Mutations in a minibinder against a plant pentacotripeptide-repeat protein

The binder covered a surface formed by several helices rich in arginine and lysine and an adjoining C-terminal stretch bearing aromatic and aliphatic side chains. The target was the pentacotripeptide-repeat region of a PRORP domain-containing protein from Pentapetalae, and the binder was a 76-residue miniprotein with a helix and a four-stranded sheet. All structures were computed, and every outcome was inferred from them rather than measured.

Target sequence: MDMIAVLTELERQEQVSLALMMFKVMQKQDWYKPDAYLYKDLIIALARAKKMDEVLQLWESMREENLFPDSQTYTEVIRGFLNHGSPADAMNIYEDMKNSPDPPEELPFRILLKGLLPHPLLRNKVKQDFEEIFPDSSIYDPPQEIFGAR

Starting binder sequence: SELRKKLIKKLLKKAREVISALLNKGLKVEVRPNFDELEIAIKAEDKDGDYVIILVDVWKDGLVDVFIFEYSAEDQ

Structure prediction before any mutation:
Amino acid sequence: MDMIAVLTELERQEQVSLALMMFKVMQKQDWYKPDAYLYKDLIIALARAKKMDEVLQLWESMREENLFPDSQTYTEVIRGFLNHGSPADAMNIYEDMKNSPDPPEELPFRILLKGLLPHPLLRNKVKQDFEEIFPDSSIYDPPQEIFGAR
Amino acid sequence: SELRKKLIKKLLKKAREVISALLNKGLKVEVRPNFDELEIAIKAEDKDGDYVIILVDVWKDGLVDVFIFEYSAEDQ
């Protein structure tokens, strides 16, 4: 059985711990280097499984190999750090995303603008960037204003 | 559109689960839907005046996020 096909099926079945062990075995092989697609699948699966320390490890490994993630990967990792990790790590991924050659997409900014509501200095930075990049788009109000501030 | 209708159904399903859980805890619940933003905002308050605001958001990628913000009675 092809080791890549086994890894992909384990990720599809959400057995992420087994998938990560198999990926580490593959990484130790002199004859094999994981490609960007394999990194993407595992990083997203780990983020959805709330395993953010492992996401960081794989992210650093991916970037050391000069493999660059796509917009979906940035979005999923940012979501994972906001919900299950630290806002500082989410901002590090965000800054990496801004330096990406790919065109910006609204979704990761909008997720940040809501998840960073408890962190006004970080939120204001993202808000300024969003207004510059998407000048015709509206920004969400703080949640206390929805219910009428006292 | 058919996609938008599916996203609204997801939003309502998750919001009902959250609201039911809050009511089962005996909290006072206020709900503010904003279907243009695919979001339902929920405020739940205990008898001491401490409260949470919960945002249930459905995004264009089909995923649901639940953001929880905790406040003390002094924040009102």

The starting model placed the binder's sheet against target R79, K114, Y140, I146 and F147, among others. Each design was made from the running best, initially this starting binder, and compared with it. Mutated positions always belong to the binder.

1. K14R/E30R/R32F changed helix residue K14, which had no steady target contact, and two first-strand residues: E30, which lay against target F147, and R32, which touched target I146 and F147. The design came out ahead in the prediction and became the running best. F32 packed against target E145 and I146, while R14 and R30 made no lasting contact. The pose shifted, bringing binder N34 and E37 onto target Y140 and costing binder A41 and K43 their previous packing. A phenyl ring plausibly suited the nonpolar I146 better than arginine, although its contribution was not isolated.

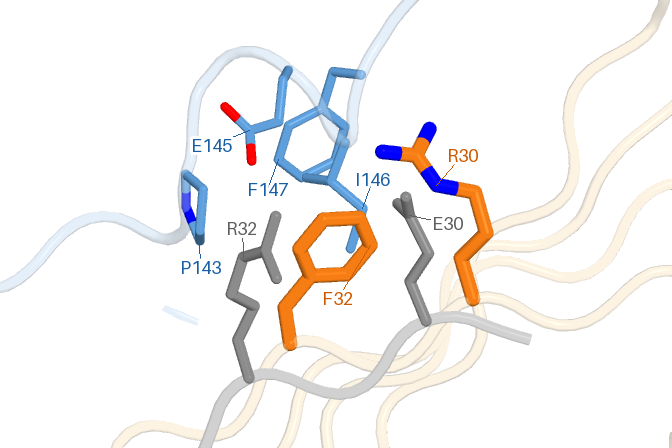
R32F and E30R near target E145, I146 and F147, with old side chains gray, new ones orange and target residues blue. Throughout, dashed lines are the polar contacts of just the one model drawn; only those that persist from model to model count as bonds in the text.

2. D57E/F69T altered third-strand D57, which formed a salt bridge with target K114, and fourth-strand F69, which covered target G115, L117 and P118. This design fell far behind in the prediction, with no reliable placement on the target. Threonine was probably too small to cover that patch, and the longer glutamate may have fitted the salt bridge poorly.

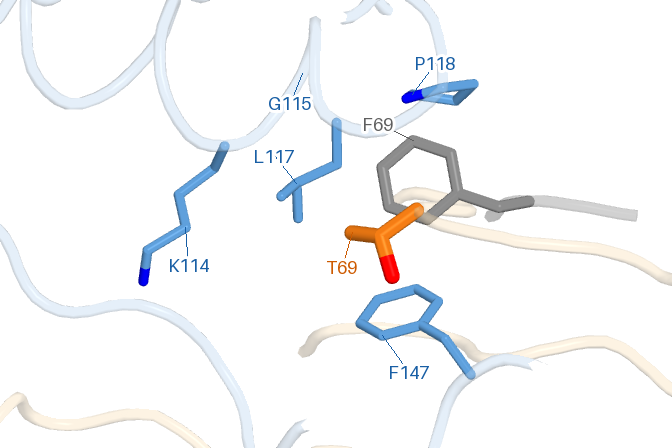
F69T overlaid on the running best's pose, near target G115, L117 and P118.

3. I53Y/D65G replaced third-strand I53, in contact with target I146 and F147, and fourth-strand D65, which paired with target R79. The prediction put it far behind, and its position was uncertain. Glycine removed a complementary charge and may have loosened the strand, while tyrosine may have crowded the nonpolar contact.

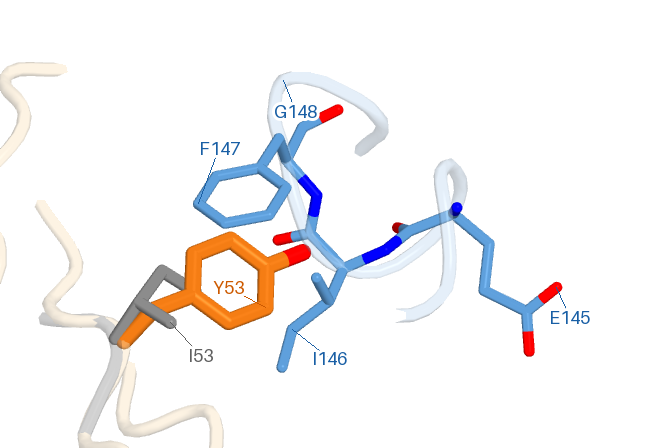
I53Y overlaid on the running best's pose, near target I146 and F147.

4. K25S/A44G/E70K changed residues in the helix, second strand and fourth strand, none in steady contact with the target. It came out far behind in the prediction and yielded no dependable complex. Interface contacts did not explain this, though glycine in a strand could have weakened the fold.

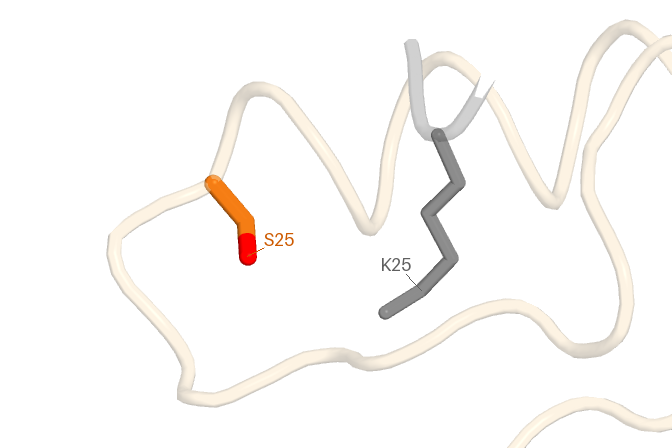
K25S overlaid on the running best's pose, with no target residue close enough to be drawn.

5. In E39V/D61R, the original second-strand E39 formed a salt bridge with target K114 and both hydrogen-bonded to and packed against target Y140, while loop residue D61 touched target L107. The design ended far behind in the prediction, without a trustworthy pose. Valine could supply neither polar interaction, and arginine brought positive charge toward an already basic surface.

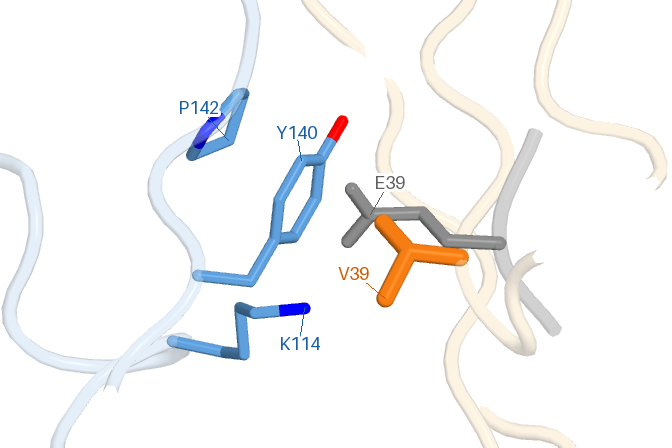
E39V overlaid on the running best's pose, near target K114, Y140 and P142.

6. Y51H/W59Y/Y71W exchanged three aromatic residues. On the third strand, Y51 grazed target I146, F147 and G148, and W59 lay across target L107, R110, I111 and K114; fourth-strand Y71 met target F147. The result was far behind in the prediction, and no convincing arrangement emerged. Tyrosine may have covered less of the helical surface than tryptophan, but either of the other mutations could have been responsible.

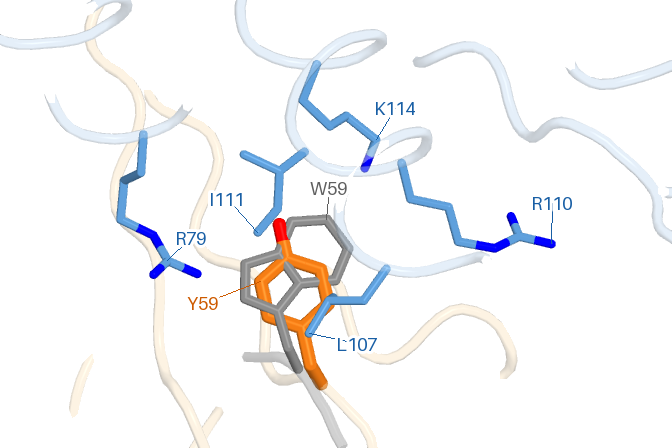
W59Y near target L107, R110, I111 and K114.

7. F32R/D65V restored the starting arginine where F32 touched target E145 and I146, and replaced the aspartate paired with target R79. The prediction left this design far behind, with its docking unresolved. Losing the ring's packing, the salt bridge or both could have accounted for this.

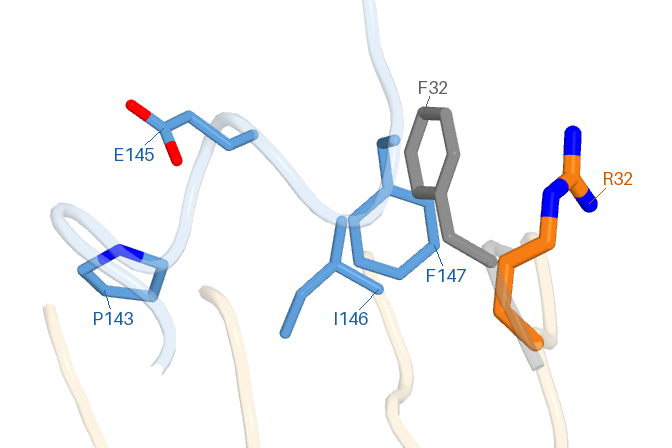
F32R near target E145, I146 and F147.

8. L55V/D65E shortened third-strand L55, which rested on target P142, and lengthened the acidic partner of target R79. It too came out far behind in the prediction and could not be placed reliably. Because the negative charge was retained, the likelier causes were lost reach at position 55 or altered geometry at position 65.

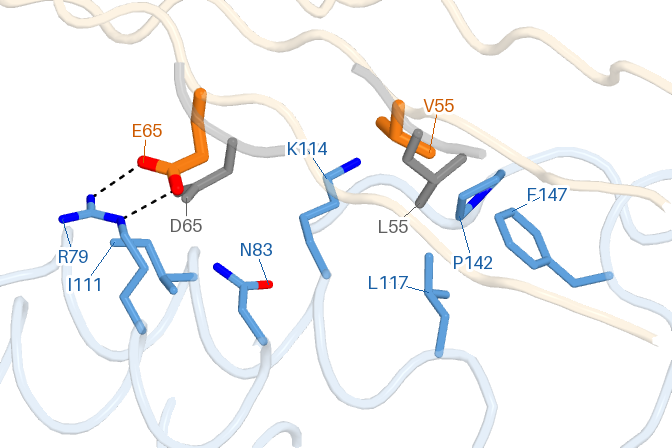
D65E and L55V near target R79, N83, K114 and P142.

9. E37F/E39I/K43I put hydrophobic side chains in place of loop residue E37, on target Y140; E39, between target K114 and Y140; and second-strand K43, on target I146. The design landed far behind in the prediction, with no credible pose. The added nonpolar surface apparently did not compensate for the polar groups removed.

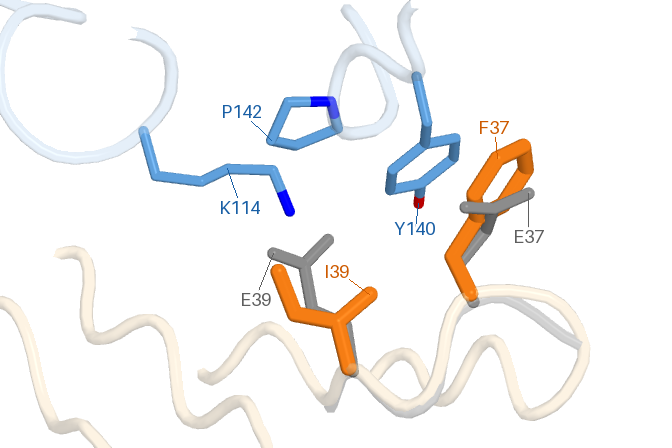
E39I and E37F overlaid on the running best's pose, near target K114, Y140 and P142.

10. E39L/L55V changed the glutamate that linked target K114 and Y140, together with the leucine on target P142. Far behind in the prediction, this design also lacked a well-defined complex. Leucine could not replace the carboxylate's interactions, but L55V, shared with design 8, was an equally possible cause.

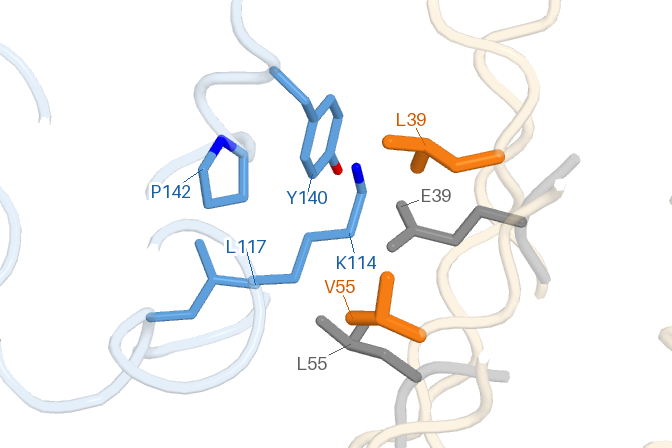
E39L and L55V near target K114, Y140 and P142.

11. E39A/D65A truncated the acidic partners of target K114 and R79. The prediction placed it far behind and gave no dependable binding mode. Alanine was unlikely to clash, so lost salt bridges and hydrogen bonding were the simpler explanation.

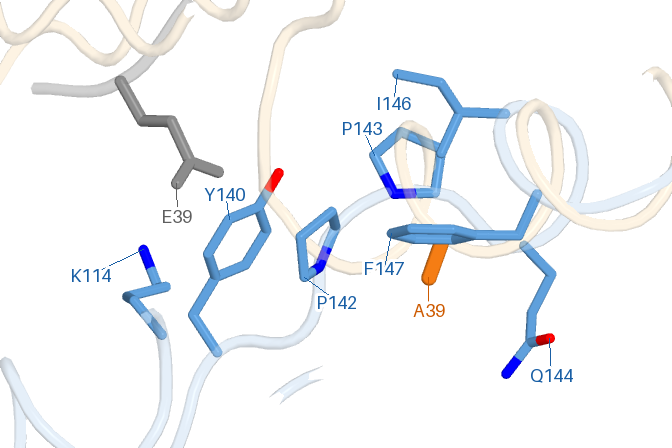
E39A overlaid on the running best's pose, near target K114, Y140 and P142.

12. N34L/E39R replaced first-strand N34 and second-strand E39, both hydrogen-bonded to target Y140, with E39 also paired to target K114. This design finished far behind in the prediction, its placement in doubt. Leucine's side chain could not hydrogen-bond, and arginine would be expected to repel K114. All the E39 replacements were consistent with a need for an acid there, though none was tested alone.

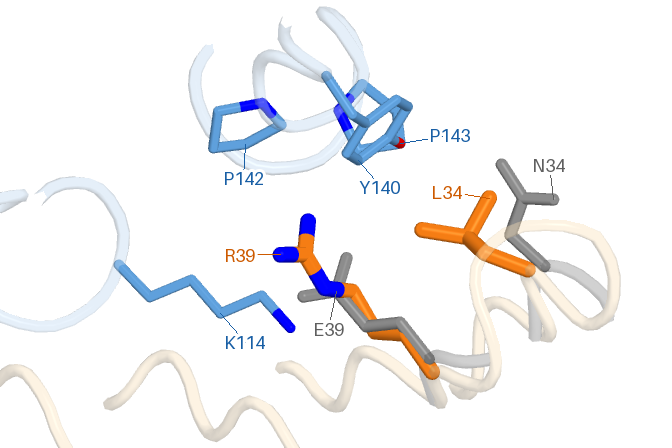
E39R and N34L near target K114 and Y140.

13. K60E/L63I changed loop residue K60, which had no steady target contact, and fourth-strand L63, which lay against target R79. The design came out ahead in the prediction and became the running best. E60 now touched target L107 and I63 stayed on R79, while binder N34 lost its packing on target Y140. The charge reversal may have suited the basic surroundings, although it formed no salt bridge, and β-branched isoleucine may have favored the strand.

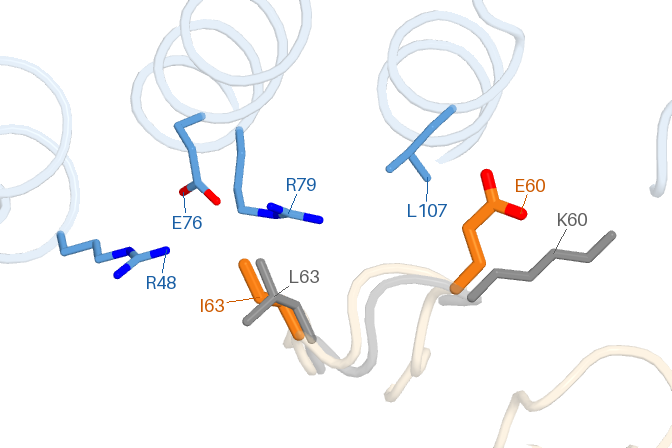
L63I and K60E near target E76, R79 and L107.

14. A21E/I53V altered helix residue A21, without steady target contact, and trimmed I53, which touched target I146 and F147. The prediction put it ahead, and both mutations were carried into the running best. V53 kept the same partners, E21 made no persistent contact, and binder E39 gained packing against target K114. The smaller valine may have let the sheet settle more closely, or the extra negative charge may have helped at a distance.

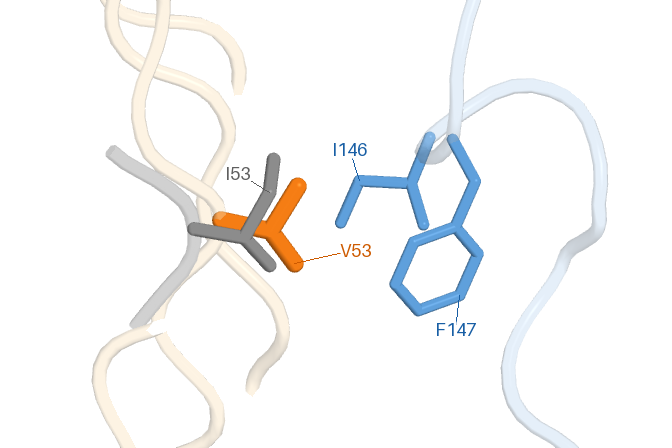
I53V near target I146 and F147.

15. F32Y/Q76I added a hydroxyl to the ring on target E145 and I146 and replaced the terminal glutamine, which touched target G148. The design came out about level in the prediction, and the running best was unchanged. Y32 retained I146 but not E145, and binder I76 only brushed target A149. Either ring therefore seemed acceptable at position 32.

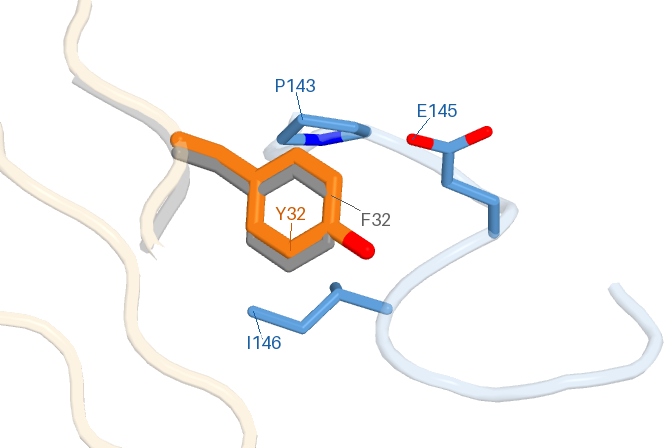
F32Y near target P143, E145 and I146.

16. I42Y/D65E/F69L changed second-strand I42, which grazed target I146; D65, which paired with target R79 and now also hydrogen-bonded to target N83; and F69, on target G115, L117 and P118. It came out far behind in the prediction and was not kept. Y42 and E65 preserved their predecessors' contacts, L69 traded target G115 for F147, and binder E39 lost its packing on target K114. These modest changes did not explain so large a drop, although leucine may have covered the patch less well than a flat ring.

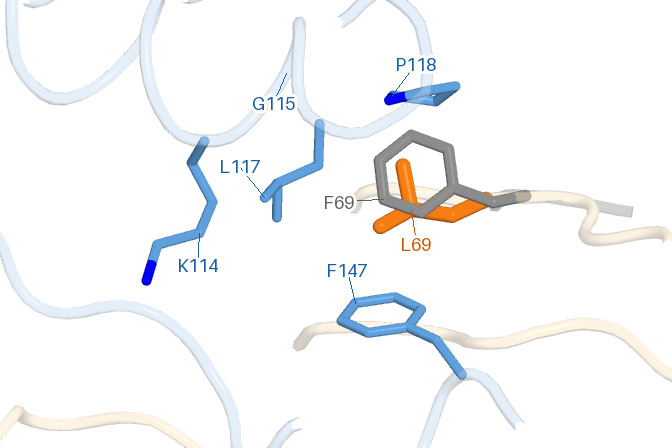
F69L near target G115, L117, P118 and F147.

Design 14 was the overall best, carrying K14R/A21E/E30R/R32F/I53V/K60E/L63I. It came out far ahead of the starting binder in the prediction, and its interface was modelled with confidence.

Final binder sequence: SELRKKLIKKLLKRAREVISELLNKGLKVRVFPNFDELEIAIKAEDKDGDYVVILVDVWEDGIVDVFIFEYSAEDQ

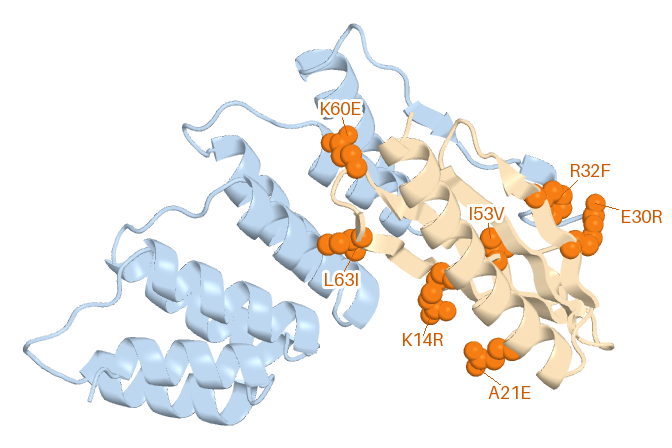
The whole final complex, with the target pale blue, the binder pale orange and side chains that differ from the start as orange spheres.

The predictions favored a sheet that met the target's basic residues with acids: binder E39 and D57 at target K114, and binder D61 and D65 at target R79, although D61 also lay near the like-charged target E76. Binder N34 and E39 hydrogen-bonded to target Y140, and binder K43 and Y51 to the backbone of target G148.

Around these polar contacts, the models favored broad aromatic side chains: binder W59 across target L107, R110, I111 and K114, F67 and F69 over the patch around target G115, and F32 or Y32 on target I146. Aliphatic residues filled the remaining space, with binder V53 on target I146 and F147, L55 on target P142 and I63 on target R79.

Since mutations were always combined, the cautions remained inferences. The predictions disfavored designs that removed or reversed the acids at binder positions 39, 61 and 65, lengthened D57 or D65, shrank L55, W59 or F69, enlarged position 53, or put glycine in a strand.